# Mutating an antibody Fv against a phosphopantetheine-binding protein

The target, a phosphopantetheine-binding protein from Streptosporangiaceae: MGDGVREGVIALLRESLQIEPGDDGSQDLSERGITSFQSVVLLMALEERFGITVPDDVLMLENFLTVDRIVTLVESLRDAPGLESPRAHG

The starting antibody Fv: VH: EVKLEESGGGLVQPGGSMKLSCVASGIRLRRYPMSWVRQSPEKGLEWVAEIQPLLLGSATHYAASVKGRFTISRDDSKSSVYLQMNNLRPEDTGIYYCTTFIVYRGLKIYWGQGTSLTVSS VL: DIVLTQSPASLAVSLGQRATISCRASESLKDDYLSSINWFQQRPGQPPKLLIYATSKLASGVPARFSGSGSGTDFSLNIHPMEEDDTAMYFCQQISDVPITFGGGTKLEIK

Predicted starting complex, target first:
Amino acid sequence: MGDGVREGVIALLRESLQIEPGDDGSQDLSERGITSFQSVVLLMALEERFGITVPDDVLMLENFLTVDRIVTLVESLRDAPGLESPRAHG
Amino acid sequence: EVKLEESGGGLVQPGGSMKLSCVASGIRLRRYPMSWVRQSPEKGLEWVAEIQPLLLGSATHYAASVKGRFTISRDDSKSSVYLQMNNLRPEDTGIYYCTTFIVYRGLKIYWGQGTSLTVSS
Amino acid sequence: DIVLTQSPASLAVSLGQRATISCRASESLKDDYLSSINWFQQRPGQPPKLLIYATSKLASGVPARFSGSGSGTDFSLNIHPMEEDDTAMYFCQQISDVPITFGGGTKLEIK
């Protein structure tokens, strides 16, 4: 159910960051005022809500620019637990 | 427990250069913003520079008063953040703190002890 | 840039009384969850210490006699009752917009 992750991401942006994302999920979140502080909160909330650990080598701007890209990242990490073990090397 | 320790301050003449270092422990340096904040009696606390977390592309930002003269950088292998300061002016005199924060059961903001910079002829 | 104007610059308060420090922002600070106004205490020779974050939330280990309130452009820090250890400089900070900015500080003393 891909809508479960997307709705979870949107709810998290609203609840944890007070950000109202657009309906299409493709809008640039950096232009909506996400700050360094909000990015730390976002990462923590994503990992907690979805039971994932985001590896450092995928902590890159393009994976977090839009709701759709965040959803893609979360789904990739949930659907293949252990596939993203690049954190084993830092 | 997060600890930040600055070094590299001292006395320098106007027009000179200085590089400050901040060694961080207890924190995954790339996941959090790192900032320099300076303090003087005349201006109080003044944000100087920030390097954003990896998630936001490690972008750097500077106060207008230092832009073009100061450069913030991060070296993850040494758990360190640096502030390269060029063309120093007397108004750059102050105590320089490196700072960061974490969000764990609320907000926690960490400051080093500060390193003193005096720009005087 | 968002300018934070603190008042008063200096304040003397008798033990046990209320101290109130104001911080006014040059523009409204909307969406003040976790990213609005922070308050710091700084004792001589020490770095600042976080007292209040997100306008009104106590930082870990801060006694309940400290409180914060406000919205929009007008924010305040209250200390009640005033204790001897509260003699310090106090600063507000906004982290809602870049650049991060601080108030000019308020010196608080026992009188």

The site is largely helical. Hydrophobic F37, V40, L43, L59 and F64 lie alongside the hydroxyls of S36 and S39 and the acidic E47 and D56, with Q18 in a loop.

Binder residues are marked HC (heavy chain) or LC (light chain), and unmarked residues belong to the target. Numbering is sequential along each chain rather than by an antibody scheme. Every structure and outcome here is a computed prediction, untested by experiment.

## HC L56R with LC D31G, Y33R and S35G

HC L56 rests against S39. LC D31 grazes Q18, LC Y33 meets S16 and Q18, and LC S35 touches F37. After these mutations, is the binder predicted to bind more or less avidly?

Far less avidly, it seems, and the starting design remains the current lead. No reliable pose emerges. Replacing packing side chains with arginines and loosening CDR-L1 with glycines could both be costly.

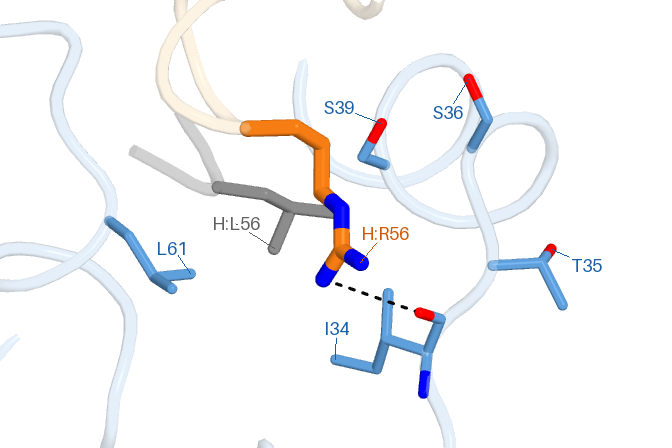
HC L56R near target I34, T35, S36, S39 and L61, with the old side chain gray, the new one orange and target residues blue. Only one of the repeated predictions is pictured each time, with dashes for its possible hydrogen bonds; the text follows the consensus of the predictions, so the two can differ.

## HC P53R

HC P53, in CDR-H2, sits against S36. Is arginine here likely to make the binder stickier?

No, likely much less sticky, so the mutation is dropped. The binder finds no convincing position. A long, charged side chain probably cannot fit where compact proline sits.

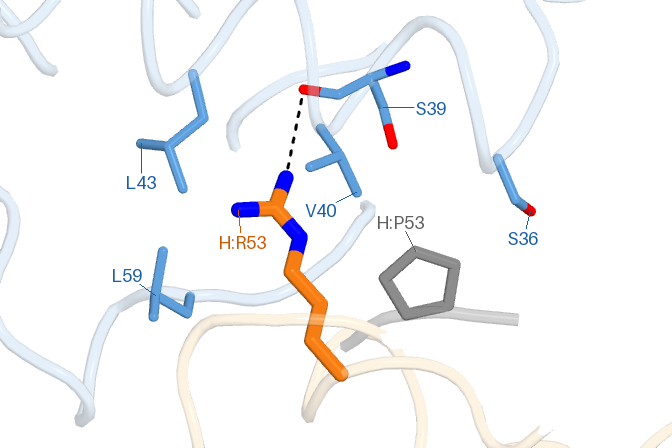
HC P53R near target S36, S39, V40, L43 and L59.

## HC Y104D with LC D31E, S35I and S36G

LC S35 touches F37 and LC D31 brushes Q18, while HC Y104 and LC S36 have no lasting contact. For predicted binding, is this variant an upgrade or a downgrade?

Neither; a sideways move that is not kept. LC I35 still meets F37, and the other new residues stay clear of the target. HC L55 gains packing on S39 and HC L56 on I34, perhaps offsetting a lost hydrogen bond from HC Q52 to S36.

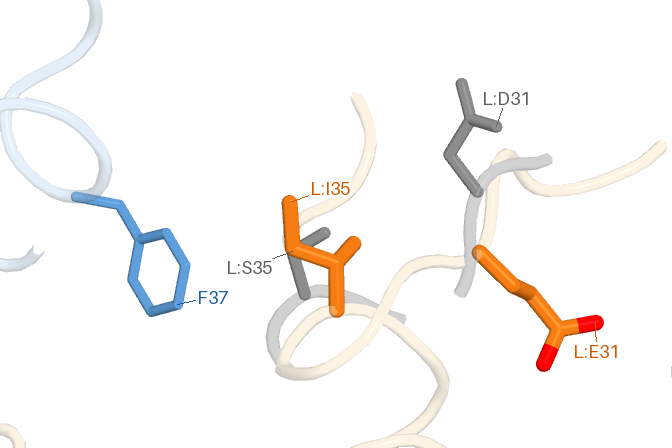
LC S35I and D31E with target F37, the old binder laid onto the new pose.

## LC D32Y

LC D32, in CDR-L1, makes no steady contact. Compared with the current lead, does tyrosine here improve predicted binding?

No, it is on a par, and the lead stands. The ring reaches L17, Q18 and Q38, and HC V103 settles against V40. Added contact alone evidently need not bring a gain.

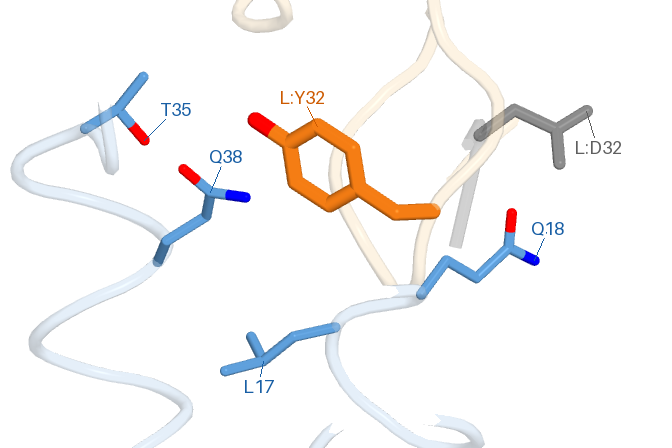
LC D32Y near target L17, Q18, T35 and Q38, the old binder laid onto the new pose.

## HC P53Y

This round replaces the proline against S36 with an aromatic ring. Does that hurt or help modelled binding?

It hurts badly and is discarded. Again there is no trustworthy pose. Tyrosine is uncharged, so bulk is the likelier problem it shares with arginine.

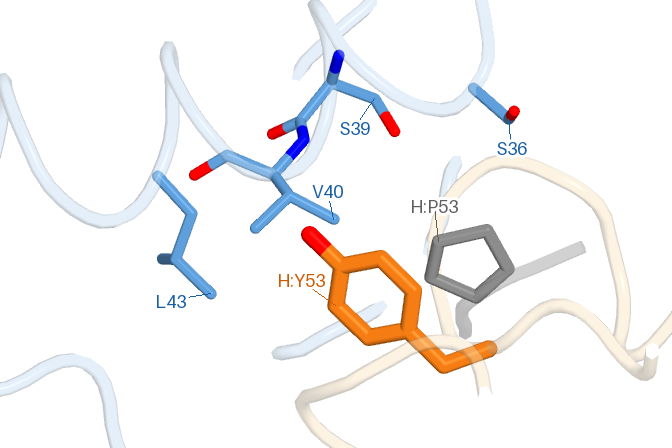
HC P53Y near target S36, S39, V40 and L43.

## HC P53N

The same proline beside S36 now becomes a small amide. Is the binder expected to bind more or less avidly?

More avidly, it seems, and this becomes the current lead. HC N53 hydrogen-bonds to S39, although HC R31 loses its salt bridge to D56. Asparagine appears short enough to fit while giving the serine hydroxyl a partner that proline cannot.

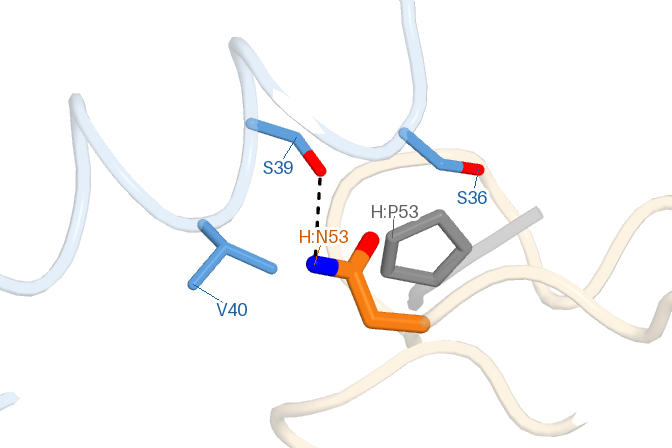
HC P53N near target S36, S39 and V40.

## HC R30S and Y104D

In the current lead, HC R30 of CDR-H1 lies against D56, and HC Y104 of CDR-H3 skims M44. Are these mutations likely to make the binder stickier?

Yes, likely stickier, and both are carried forward. HC S30 hydrogen-bonds to D56, HC D104 has no stable contact, and LC I95 leaves F37. A short hydroxyl may serve the carboxylate better than an arginine that merely leans on it, but neither mutation is tested alone.

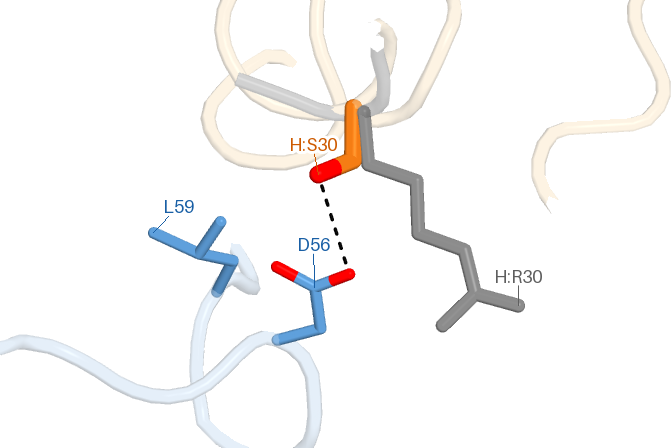
HC R30S near target D56 and L59.

## HC Q52R, G57N and I102T with LC D32Y

HC Q52 hydrogen-bonds to S36, and the other positions make no regular contact. Is this variant a predicted upgrade or downgrade?

An upgrade, and the whole set enters the current lead. HC R52 keeps the bond to S36, LC Y32 meets Q18, and HC V103 gains packing on V40. HC N57 and T102 stay off the target. LC D32Y alone was neutral in an earlier background, and the contacts do not reveal which mutation matters here.

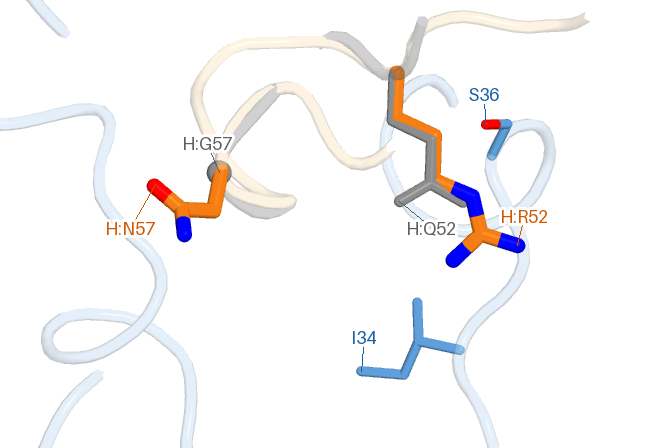
HC Q52R and G57N near target I34 and S36.

## HC N53L

HC N53 hydrogen-bonds to S39. Does a leucine of similar size improve predicted binding over the current lead?

No, it declines, and asparagine stays. HC L53 nestles against S39 and V40, while HC L55 shifts from L43 to L59. Leucine fits but cannot bond to the hydroxyl, suggesting that polarity matters here as well as size.

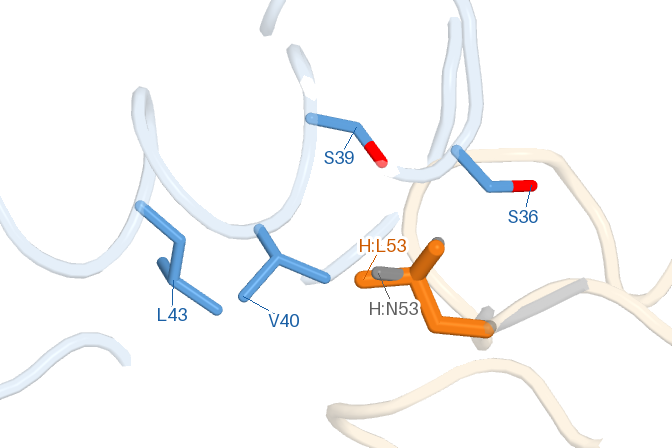
HC N53L near target S36, S39, V40 and L43.

## HC P33D and N53F

HC P33, in CDR-H1, rests on S36, and HC N53 bonds to S39. Does this pair hurt or help computed binding?

It hurts greatly and is set aside, with no dependable pose. Phenylalanine fits the pattern of bulky residues faring poorly at HC 53, though burying an aspartate at HC 33 could also contribute.

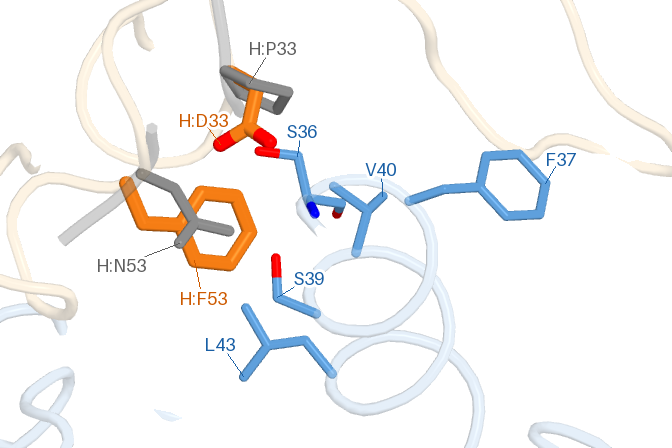
HC P33D and N53F near target S36, F37, S39, V40 and L43, the variant laid onto the earlier design's pose.

## LC K30P and I95M

Neither LC K30 in CDR-L1 nor LC I95 in CDR-L3 holds a steady contact in the current lead. After these mutations, is predicted binding more or less avid?

Apparently neither; it looks unchanged, and the lead stays. The new residues also miss the target, which probably explains the tolerance.

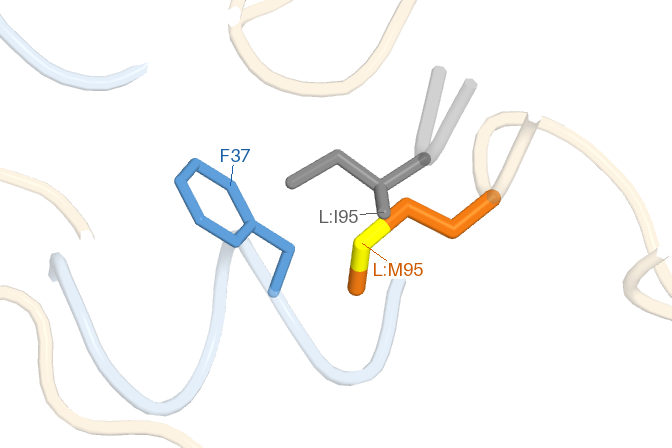
LC I95M near target F37.

## HC R28K, R52N and L56I with LC L34F

HC R28 forms a salt bridge with D56, HC R52 bonds to S36, HC L56 touches S39, and LC L34 lies on F37. Is this set likely to make the binder stickier?

No, likely unchanged, so it is not adopted. HC K28 preserves the salt bridge, while HC N52 touches S36 without bonding. HC I56 adds I34, LC F34 adds V41, and HC L55 trades L43 for S39 and L59. The extra packing may balance the losses.

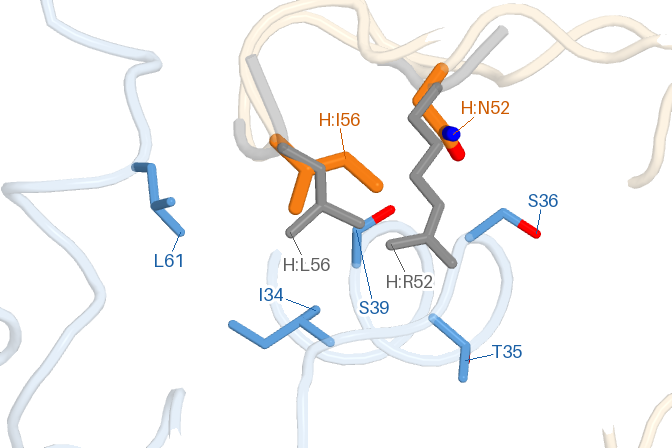
HC L56I and R52N near target I34, T35, S36, S39 and L61.

## LC L34F

This round changes only the leucine lying on F37. Is phenylalanine a predicted upgrade or downgrade?

Neither; another sideways move, and leucine stays. LC F34 holds no consistent contact this time, while HC L55 picks up L59. This light-chain contact with F37 seems dispensable.

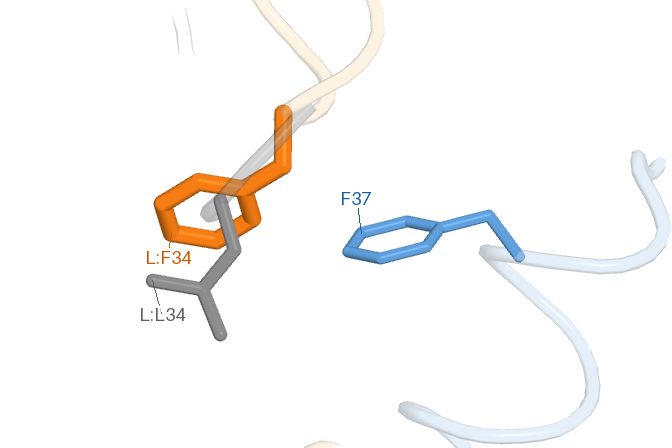
LC L34F near target F37.

## HC P33F with LC L34F

HC P33 sits on S36 and LC L34 on F37. Against the current lead, does making both phenylalanine improve modelled binding?

No, it falls sharply, and the pair is rejected. Both rings retain those contacts, but HC V103 loses V40. Since LC L34F alone is neutral, HC P33F is the probable cause, perhaps by wedging the surfaces apart.

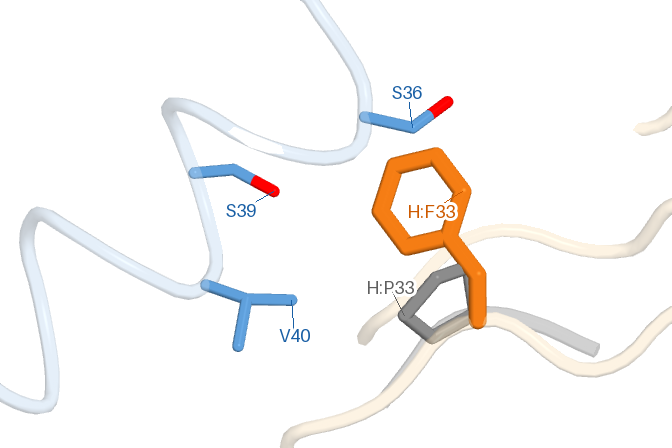
HC P33F near target S36, S39 and V40.

## HC R31N, P33Y and F101Y with LC Y32K

HC R31 makes a salt bridge with E47 and a hydrogen bond to the V54 backbone. HC P33 touches S36, HC F101 covers F37 and V40, and LC Y32 meets Q18. Do these mutations hurt or help predicted binding?

They hurt severely, and none is kept. The binder adopts a different pose, with HC N31 and LC K32 out of contact. HC Y33 meets S36 and F37, while HC Y101 still covers F37 and V40 and adds a backbone hydrogen bond to S36. The lost arginine and the bulk at HC 33 are both plausible causes.

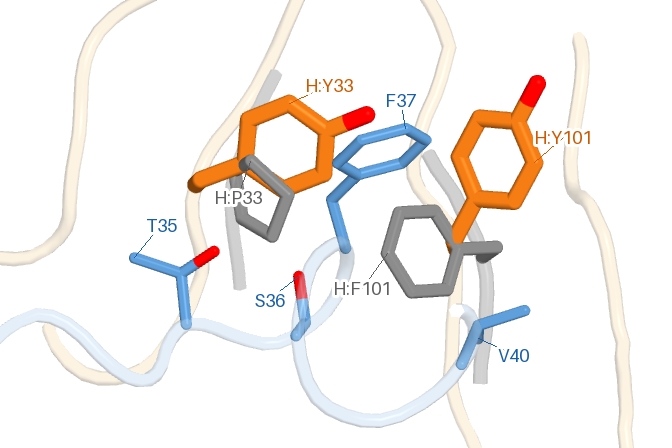
HC F101Y and P33Y near target T35, S36, F37 and V40, the old binder laid onto the new pose.

## HC R31F, E50L and L55F with LC I95V

HC R31 holds E47 and the V54 backbone, and HC E50 hydrogen-bonds to S36. HC L55 lies against L43 and F64 and bonds backbone to backbone with L61, while LC I95 has no steady partner. Is the variant expected to bind more or less avidly?

Much less avidly, it seems, so the current lead stands. HC F31 spreads over L43, E47 and L59, and HC F55 adds I34, S39 and L42 to its contacts. HC L50 and LC V95 touch nothing steadily, and HC R52 loses its bond to S36. Wider packing and a new salt bridge from HC R28 to E47 apparently cannot repay the lost polar contacts.

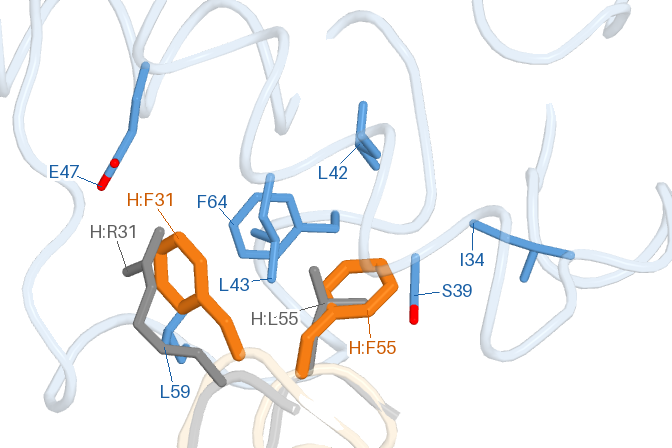
HC L55F and R31F near target I34, S39, L42, L43, E47, L59 and F64.

## HC R52K, L54I and L107D with LC I95T

HC R52 bonds to S36, HC L54 rests on L59, HC L107 grazes F37, and LC I95 stays off the target. Are these mutations likely to make the binder stickier?

No, likely far less sticky, and they are dropped. HC K52 and I54 keep their partners, while HC D107 and LC T95 have none. HC L55 gains S39 but loses its backbone bond to L61. That loss, or a charge near hydrophobic F37, may matter, but the contacts leave the size of the drop unexplained.

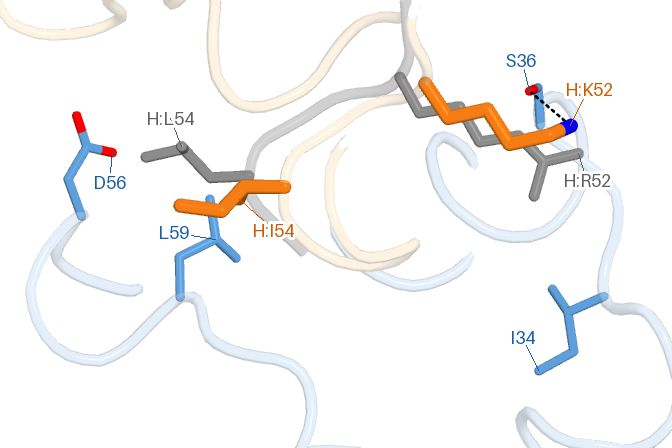
HC L54I and R52K near target I34, S36, D56 and L59.

## What the target wants from a binder

The best design carries HC R30S, Q52R, P53N, G57N, I102T and Y104D with LC D32Y. It is predicted to bind far better than the start, with moderate confidence in the modelled interface.

Its sequence: VH: EVKLEESGGGLVQPGGSMKLSCVASGIRLSRYPMSWVRQSPEKGLEWVAEIRNLLLNSATHYAASVKGRFTISRDDSKSSVYLQMNNLRPEDTGIYYCTTFTVDRGLKIYWGQGTSLTVSS VL: DIVLTQSPASLAVSLGQRATISCRASESLKDYYLSSINWFQQRPGQPPKLLIYATSKLASGVPARFSGSGSGTDFSLNIHPMEEDDTAMYFCQQISDVPITFGGGTKLEIK

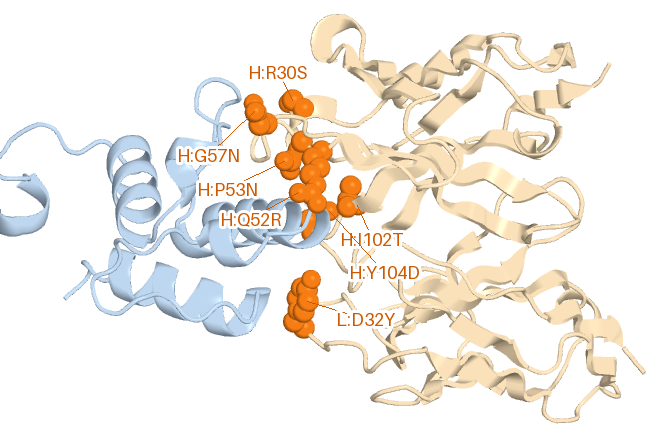
The final complex, with the target pale blue, the binder pale orange and side chains that differ from the start as orange spheres.

The predictions favor polar partners for the target's serines. The clearest case is a small amide at HC 53 bonding to S39, while HC E50 and R52 bond to S36. On the acidic side, the favored design has HC R31 holding E47 and the V54 backbone, with a positive charge at HC 28 and a hydroxyl at HC 30 meeting D56.

Hydrophobic side chains complete the modelled interface. HC F101 and V103 cover F37 and V40, with HC Y32 also on V40. HC L54 meets L59, and HC L55 meets L43 and F64 while its backbone bonds to L61. Several light-chain positions appear more forgiving.

The predictions argue against bulk at HC 53 and favor keeping compact proline at HC 33. They also discourage trading hydrogen bonds and salt bridges for broader hydrophobic contact, although the evidence at HC 31 and 50 comes only from combined mutations.